# Mutating a nanobody against prefoldin subunit 4

The target is prefoldin subunit 4 from Protostomia, possibly a single domain of it.

Target sequence: MASVAVSKDSLESDSDIHITLEDQQKINRFARHNAKWEELREDLKNKKGDLQNLEDASDDLLLVDDESAPIPFVVGEVFVHFNMEDAKEKLEEAKDKVKKDIEAIEAECTNIKTLMSDLKTQLYAKFGNSINLEAEEE

Starting nanobody, numbered sequentially along the chain: QVQLQESGGGLVQAGGSLRLSCAASGNISSIKAMGWYRQAPGKEREFVAGIVGSNTDYADSVKGRFTISRDNAKNTVYLQMNSLKPEDTAVYYCAAFKQYSIRGYWGQGTQVTVSS

Modelled complex:
Amino acid sequence: MASVAVSKDSLESDSDIHITLEDQQKINRFARHNAKWEELREDLKNKKGDLQNLEDASDDLLLVDDESAPIPFVVGEVFVHFNMEDAKEKLEEAKDKVKKDIEAIEAECTNIKTLMSDLKTQLYAKFGNSINLEAEEE
Amino acid sequence: QVQLQESGGGLVQAGGSLRLSCAASGNISSIKAMGWYRQAPGKEREFVAGIVGSNTDYADSVKGRFTISRDNAKNTVYLQMNSLKPEDTAVYYCAAFKQYSIRGYWGQGTQVTVSS
Repeated sequence: MASVAVSKDSLESDSDIHITLEDQQKINRFARHNAKWEELREDLKNKKGDLQNLEDASDDLLLVDDESAPIPFVVGEVFVHFNMEDAKEKLEEAKDKVKKDIEAIEAECTNIKTLMSDLKTQLYAKFGNSINLEAEEE
Repeated sequence: QVQLQESGGGLVQAGGSLRLSCAASGNISSIKAMGWYRQAPGKEREFVAGIVGSNTDYADSVKGRFTISRDNAKNTVYLQMNSLKPEDTAVYYCAAFKQYSIRGYWGQGTQVTVSS
């Protein structure tokens, strides 16, 4: 989990350093971007799981012996039954949608990381080791 | 690995009521939907009722008579069957499904017999 912190200990030893309103706004923007990044990471994990389920379902359709039997399918909050032909179509539609969702989330993640990197550079240039904008990795 | 255990089947007179239970165990965190299916002798298995989140759906033949519900704390799904008819006689199967999956987990079934 990434952490965002401002070290007060360094500021106490240097009375010429102070945090302006603009500085506080940049810190707040970084924190909001970081929170959004974490949200997107979780969304991406879920979407990749959905895609795996859809790929497994396509494989399972190849193993169905009784093509006349209704095929149960959970789509969002709806539980429906399809014939084989409709099931193949719906699986491909769902895969395409989930793939597009993944691409969109990945693009937003890239954009947010760029914004965070820019803010990180500005804040470290002014405050040095008085702040910690690094993610904790374990 | 999901295991489903049905209970509550039996013999009942027409017009009577019966409540089926299906307890889910194992790796249940990925289960999105649960439902009931039935198979009468010489007939294909058919959908009876299903629940996804708070949404329920029913076969036309049981609407107004059967009610599906879920107790998430017990990971158990119920089928309350009222105004039973002889044509409701069947083995009732509990099934569970993941999001976007067509492969279901199935119980062993419980017999419901409705006498005229």

All structures and binding effects described here are predicted by computation, not measured.

## p.Val52Arg + p.Asn55Leu

In the binder's CDR2, Val52 rests against target Glu77 and Phe79, while Asn55 hydrogen-bonds to the Glu77 backbone. The variant ranks worse than the starting sequence. Arg52 bonds to the backbone of target Gly76 and Glu77, but Leu55 loses its hydrogen bond, and binder Lys32 and Ala33 let go of target Val74. The long arginine may crowd CDR1.

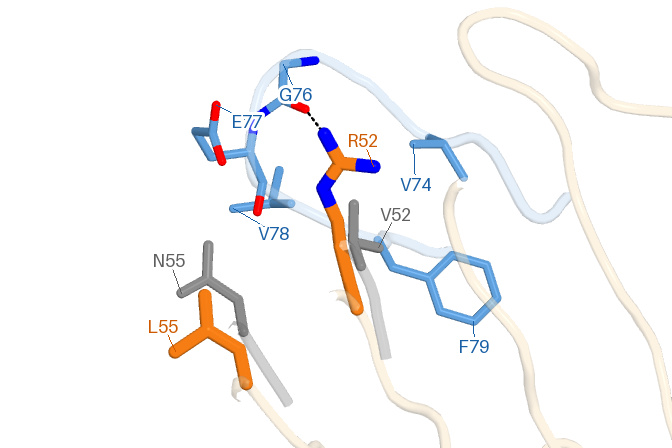
The p.Val52Arg + p.Asn55Leu site, with old side chains gray, new ones orange, and target residues including Glu77 and Phe79 blue. These views use one predicted model apiece and draw its polar contacts as dashes; the text goes by what most predictions agree on, which may be fewer bonds.

## p.Gly50Val + p.Arg103Gly

Binder Gly50 in CDR2 grazes target Phe79, and Arg103 in CDR3 forms a salt bridge with target Asp60. The ranking is essentially unchanged, so the parent sequence stays. Val50 now leans on Phe79, while Gly103 makes no lasting contact. Either the salt bridge matters little or the added packing offsets its loss.

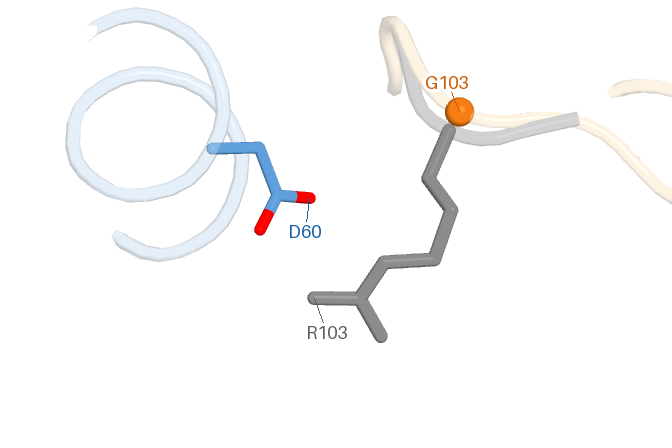
The p.Arg103Gly mutation beside target Asp60.

## p.Asp57Asn + p.Tyr100Asn

Binder Asp57 in CDR2 hardly reaches target Phe79. Tyr100 in CDR3 lies among target Asp50, Leu54, Phe73 and Ala94, pairing its backbone with that of Val74. This variant ranks worse. It cannot be placed reliably, plausibly because small, polar asparagine cannot fill the largely hydrophobic site between helices and strand.

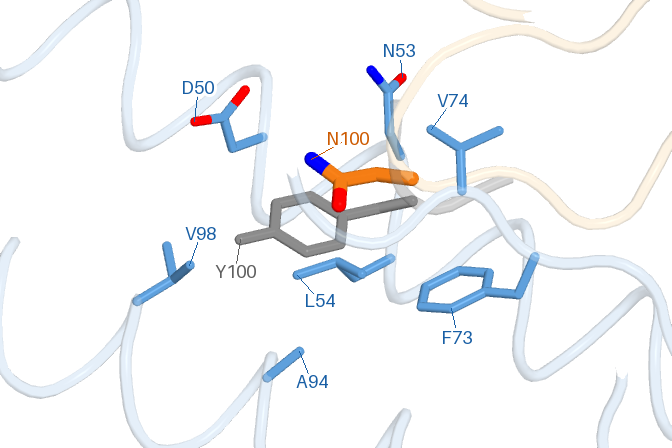
The p.Tyr100Asn mutation among target Leu54, Phe73 and Ala94.

## p.Phe97Leu + p.Tyr100Arg

Two CDR3 rings are replaced: Phe97, which covers target Pro72 and Phe79, and Tyr100, next to target Leu54 and Phe73. The result ranks far worse, with no dependable binding geometry. Losing aromatic surface while bringing a charge into a greasy site is the likely cost.

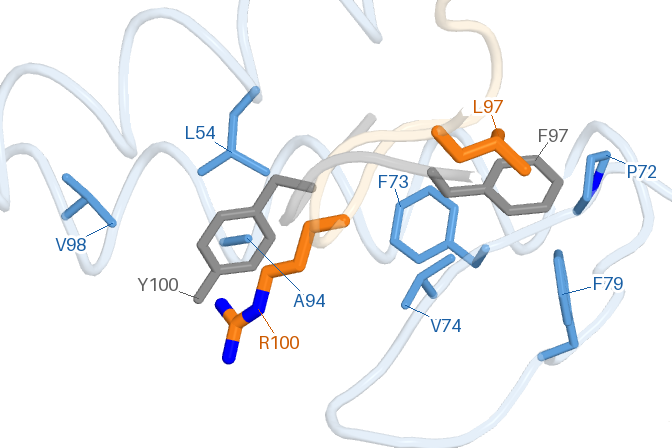
The p.Phe97Leu + p.Tyr100Arg mutations near target Leu54, Pro72, Phe73 and Phe79.

## p.Lys32Leu + p.Val52Ala

Lys32 in CDR1 touches target Val74 and forms a salt bridge with Glu77; binder Val52 contacts target Glu77 and Phe79. The variant ranks better and becomes the parent sequence. Leu32 gives up the salt bridge but lies against target Val74 and Gly76, and Ala52 still meets Glu77. In CDR3, Phe97 gains contact with target Val74, Tyr100 reaches target Val75, and Gln99 hydrogen-bonds to target Asp50. Shorter side chains may let the loops settle closer, though neither mutation can be credited alone.

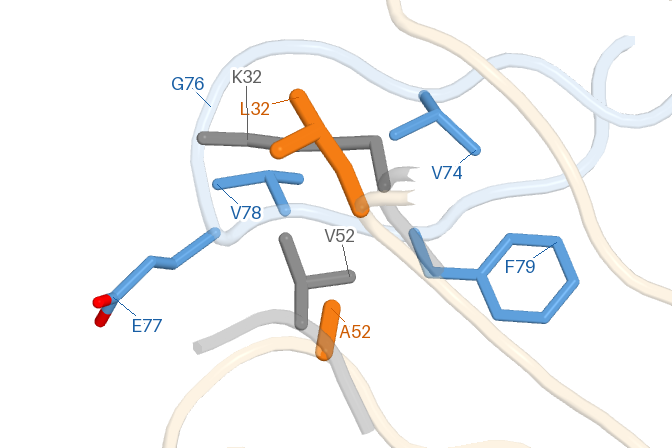
The p.Lys32Leu + p.Val52Ala mutations against target Val74, Gly76 and Glu77.

## p.Leu32Asn + p.Phe97Tyr

Binder Leu32 sits on target Val74 and Gly76, and binder Phe97 on target Pro72, Val74 and Phe79. Together the mutations rank better, and both join the parent sequence. Asn32 stays against Val74 and adds a hydrogen bond to the Gly76 backbone, Tyr97 preserves the ring's contacts, and binder Ser54 gains a hydrogen bond to target Glu77. A short amide probably suits this target loop's exposed backbone, although the tyrosine may contribute too.

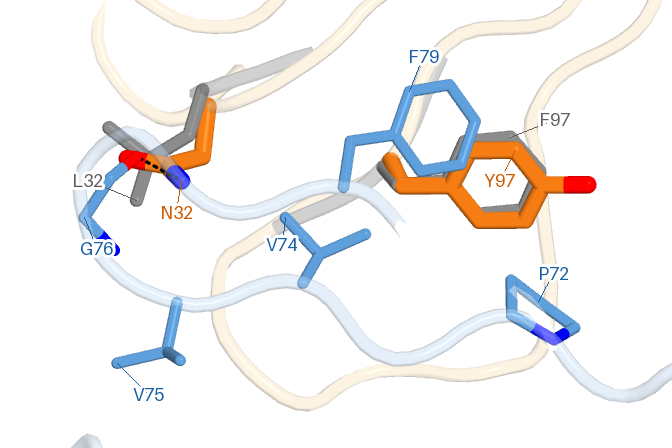
The p.Leu32Asn + p.Phe97Tyr mutations with target Pro72, Val74, Gly76 and Phe79.

## p.Ala33Gly + p.Lys98Arg

Ala33 in CDR1 nestles against target Val74 and Phe79, whereas Lys98 in CDR3 only skims target Asn53 and Val74. The pair ranks worse than the new parent sequence. Arg98 remains peripheral and Gly33 nearly loses contact, suggesting that alanine's methyl group fills a useful space.

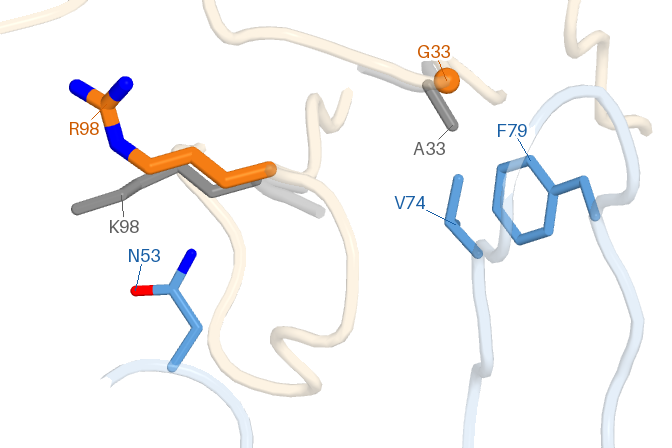
The p.Ala33Gly + p.Lys98Arg mutations near target Asn53, Val74 and Phe79.

## p.Gly50Ser + p.Tyr100Pro

Binder Gly50 borders target Phe79, and binder Tyr100 pairs backbones with target Val74. This combination ranks far worse and yields no trustworthy complex. Proline lacks both an aromatic ring and a backbone NH, so it probably disrupts packing and strand pairing together.

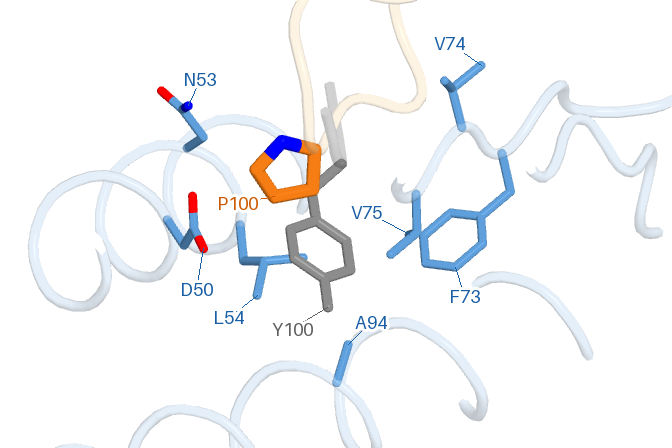
The p.Tyr100Pro mutation beside target Leu54, Phe73 and Val74.

## p.Ala33Asp + p.Arg103Ile

Binder Ala33 faces target Val74 and Phe79, while binder Arg103 pairs with target Asp60. The variant ranks far worse, and its placement is uncertain. Since losing Arg103 is tolerated alongside p.Gly50Val, the likelier problem is a carboxylate pressed against hydrophobic residues.

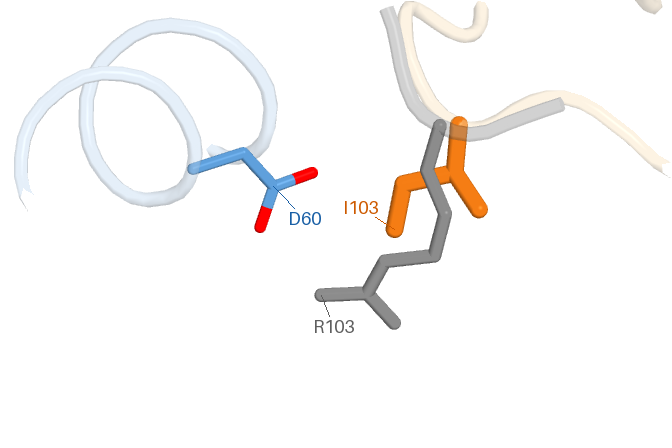
The p.Arg103Ile mutation near target Asp60, with the variant overlaid on the parent's pose.

## p.Gly53Asp + p.Tyr100Asn

Gly53 in CDR2 brushes target Glu77, and binder Tyr100 spans the target's helices and strand. The ranking is far worse. Asn100 retains the backbone bond to target Val74 but packs only against Leu54. Asp53 gains a backbone bond to Glu77 while bringing like charges together. Lost packing and repulsion probably both hurt.

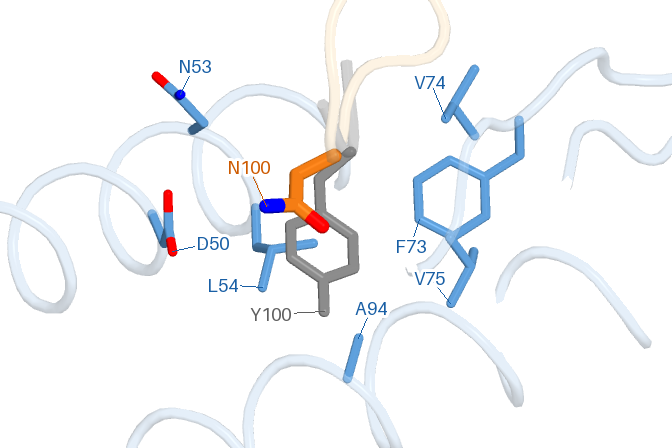
The p.Tyr100Asn mutation with target Leu54, Phe73 and Val74.

## p.Asn32His + p.Gly35Val

In CDR1, Asn32 bonds to the target's Gly76 backbone and Gly35 scarcely meets target Phe79. Replacing them ranks far worse. Val35 reaches Phe79, but His32 loses the hydrogen bond, and binder Gln99 releases target Asp50. The extra bulk may shift the loops.

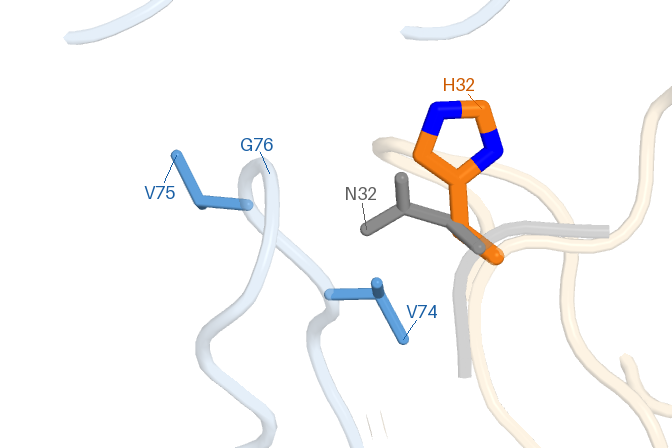
The p.Asn32His mutation beside target Val74, Val75 and Gly76.

## p.Tyr100Gly + p.Ile102Phe

In CDR3, Tyr100 covers target Leu54 and Phe73, and Ile102 fits among target Ala57, Asp60, Leu61, Ile71 and Pro72. This variant ranks far worse, with no convincing bound arrangement. Glycine presumably empties one site, while phenylalanine may overfill the other.

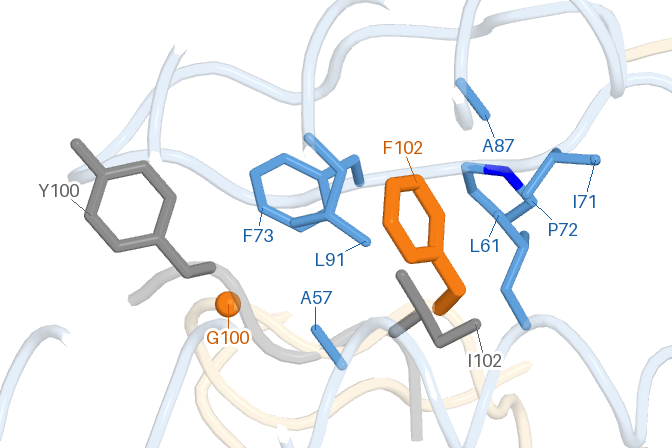
The p.Tyr100Gly + p.Ile102Phe mutations with target Ala57, Leu61, Ile71 and Phe73.

## p.Asn55Leu + p.Tyr97Trp

Binder Asn55 bonds to the target's Glu77 backbone, and binder Tyr97 covers target Pro72, Val74 and Phe79. The pair ranks far worse. Trp97 keeps those partners, but hydrogen bonds from binder positions 54, 55 and 99 disappear. Leucine's side chain cannot hydrogen-bond, and the larger ring may displace its neighbours.

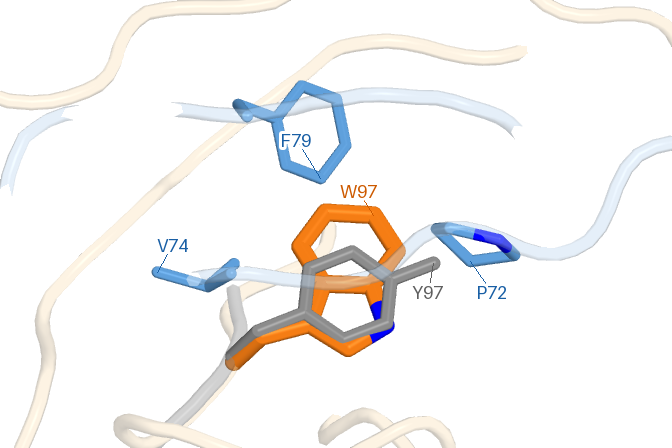
The p.Tyr97Trp mutation over target Pro72, Val74 and Phe79.

## p.Ala33Ile + p.Ile102Phe

Binder Ala33 abuts target Val74 and Phe79, and binder Ile102 sits between target Leu61 and Ile71. Enlarging both ranks far worse. No reliable complex emerges, so crowding at either site is only an inference.

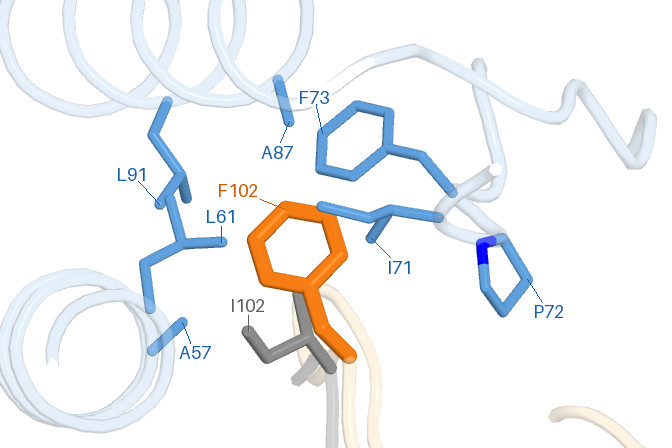
The p.Ile102Phe mutation among target Ala57, Leu61 and Ile71.

## p.Asn32Lys + p.Tyr100Leu

Binder Asn32 bonds to target Gly76, while binder Tyr100 stretches from target Asn53 to Ala94. The variant ranks far worse. Lys32 loses the hydrogen bond without recovering its original salt bridge. Leu100 keeps the backbone pairing and much of the packing but misses Asn53 and Ala94, hinting that hydrophobicity alone is insufficient.

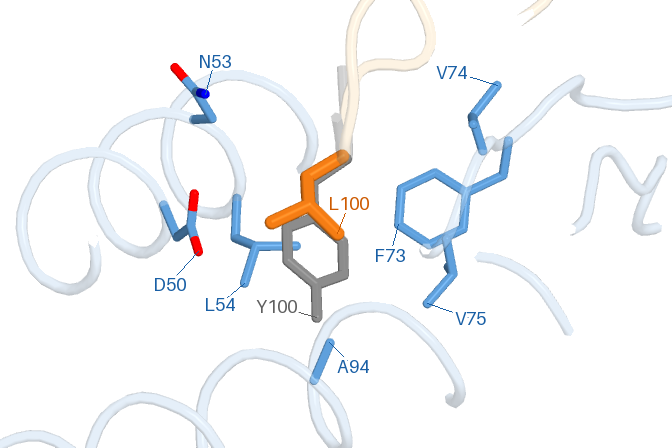
The p.Tyr100Leu mutation among target Asn53, Leu54, Phe73 and Ala94.

## p.Asn32Gln + p.Gly50Val

Binder Asn32 engages target Val74 and Gly76, with binder Gly50 at the edge of target Phe79. These mutations rank worse. Gln32 keeps the Gly76 bond and Val50 meets Phe79, but binder Phe47 loses Phe79, binder Tyr97 loses Val74, and binder Gln99 loses its bond to target Asp50. The larger residues seem to fit at their neighbours' expense.

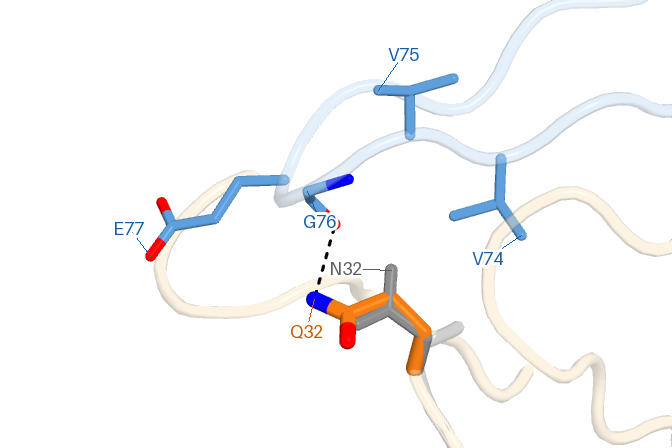
The p.Asn32Gln mutation near target Val74, Gly76 and Glu77.

## p.Gly50Pro + p.Ile102Glu

Binder Gly50 lies just off target Phe79, and binder Ile102 contacts target Asp60 and Leu61. The result ranks far worse, leaving the binding mode unresolved. Glutamate would put charge in a hydrophobic site beside an acid, and proline may distort the binder's backbone.

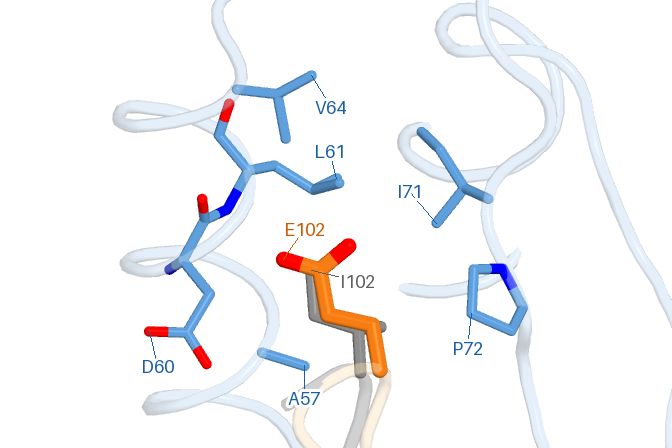
The p.Ile102Glu mutation beside target Asp60, Leu61 and Ile71.

## p.Ala52Ser + p.Ile102Phe

Binder Ala52 touches target Glu77, and binder Ile102 tucks against target Ala57, Leu61 and Ile71. This variant ranks far worse and cannot be positioned with confidence. Serine is a modest change, so suspicion falls on phenylalanine, which accompanies the same outcome each time but is never tested alone.

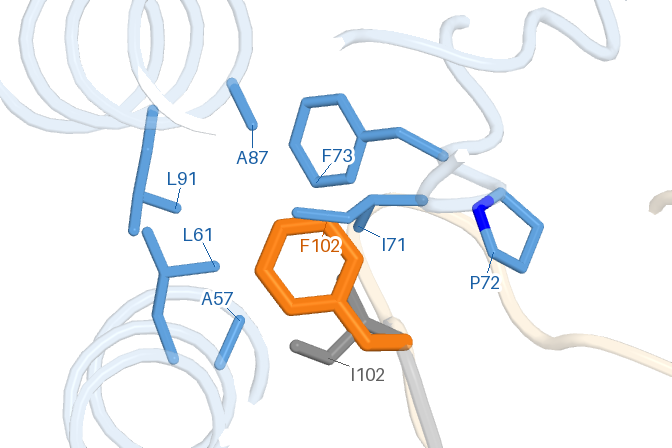
The p.Ile102Phe mutation with target Ala57, Leu61, Ile71 and Pro72.

## The best design: p.Lys32Asn + p.Val52Ala + p.Phe97Tyr

The best design comes from p.Lys32Leu + p.Val52Ala followed by p.Leu32Asn + p.Phe97Tyr. It ranks far better than the start, and its interface is predicted with moderate confidence.

Final sequence: QVQLQESGGGLVQAGGSLRLSCAASGNISSINAMGWYRQAPGKEREFVAGIAGSNTDYADSVKGRFTISRDNAKNTVYLQMNSLKPEDTAVYYCAAYKQYSIRGYWGQGTQVTVSS

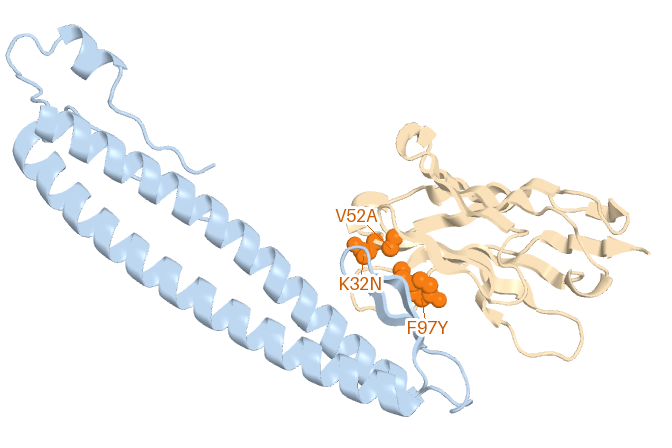
The final complex, with the target pale blue, the binder pale orange, and the side chains that differ from the start as orange spheres.

## What this target wants from a binder

The predictions favor a CDR3 anchored between the target's helices and strand. On the binder, that means tyrosine at 100, with its backbone paired to target Val74, and a branched aliphatic isoleucine at 102. Binder Tyr97 and the small Ala33 cover target Val74 and Phe79, while framework Tyr37 and Phe47, never varied, contact target His81.

Around target Gly76 and Glu77, the predictions favor compact binder residues and hydrogen bonds to the target backbone: asparagine at 32 and 55, and alanine at 52. Salt bridges appear less important.

They disfavor replacing binder Tyr100, adding bulk or charge at 33 or 102, enlarging 32 or 97, and placing an acid beside target Glu77. Because every variant carries paired mutations, these single-position preferences remain inferences.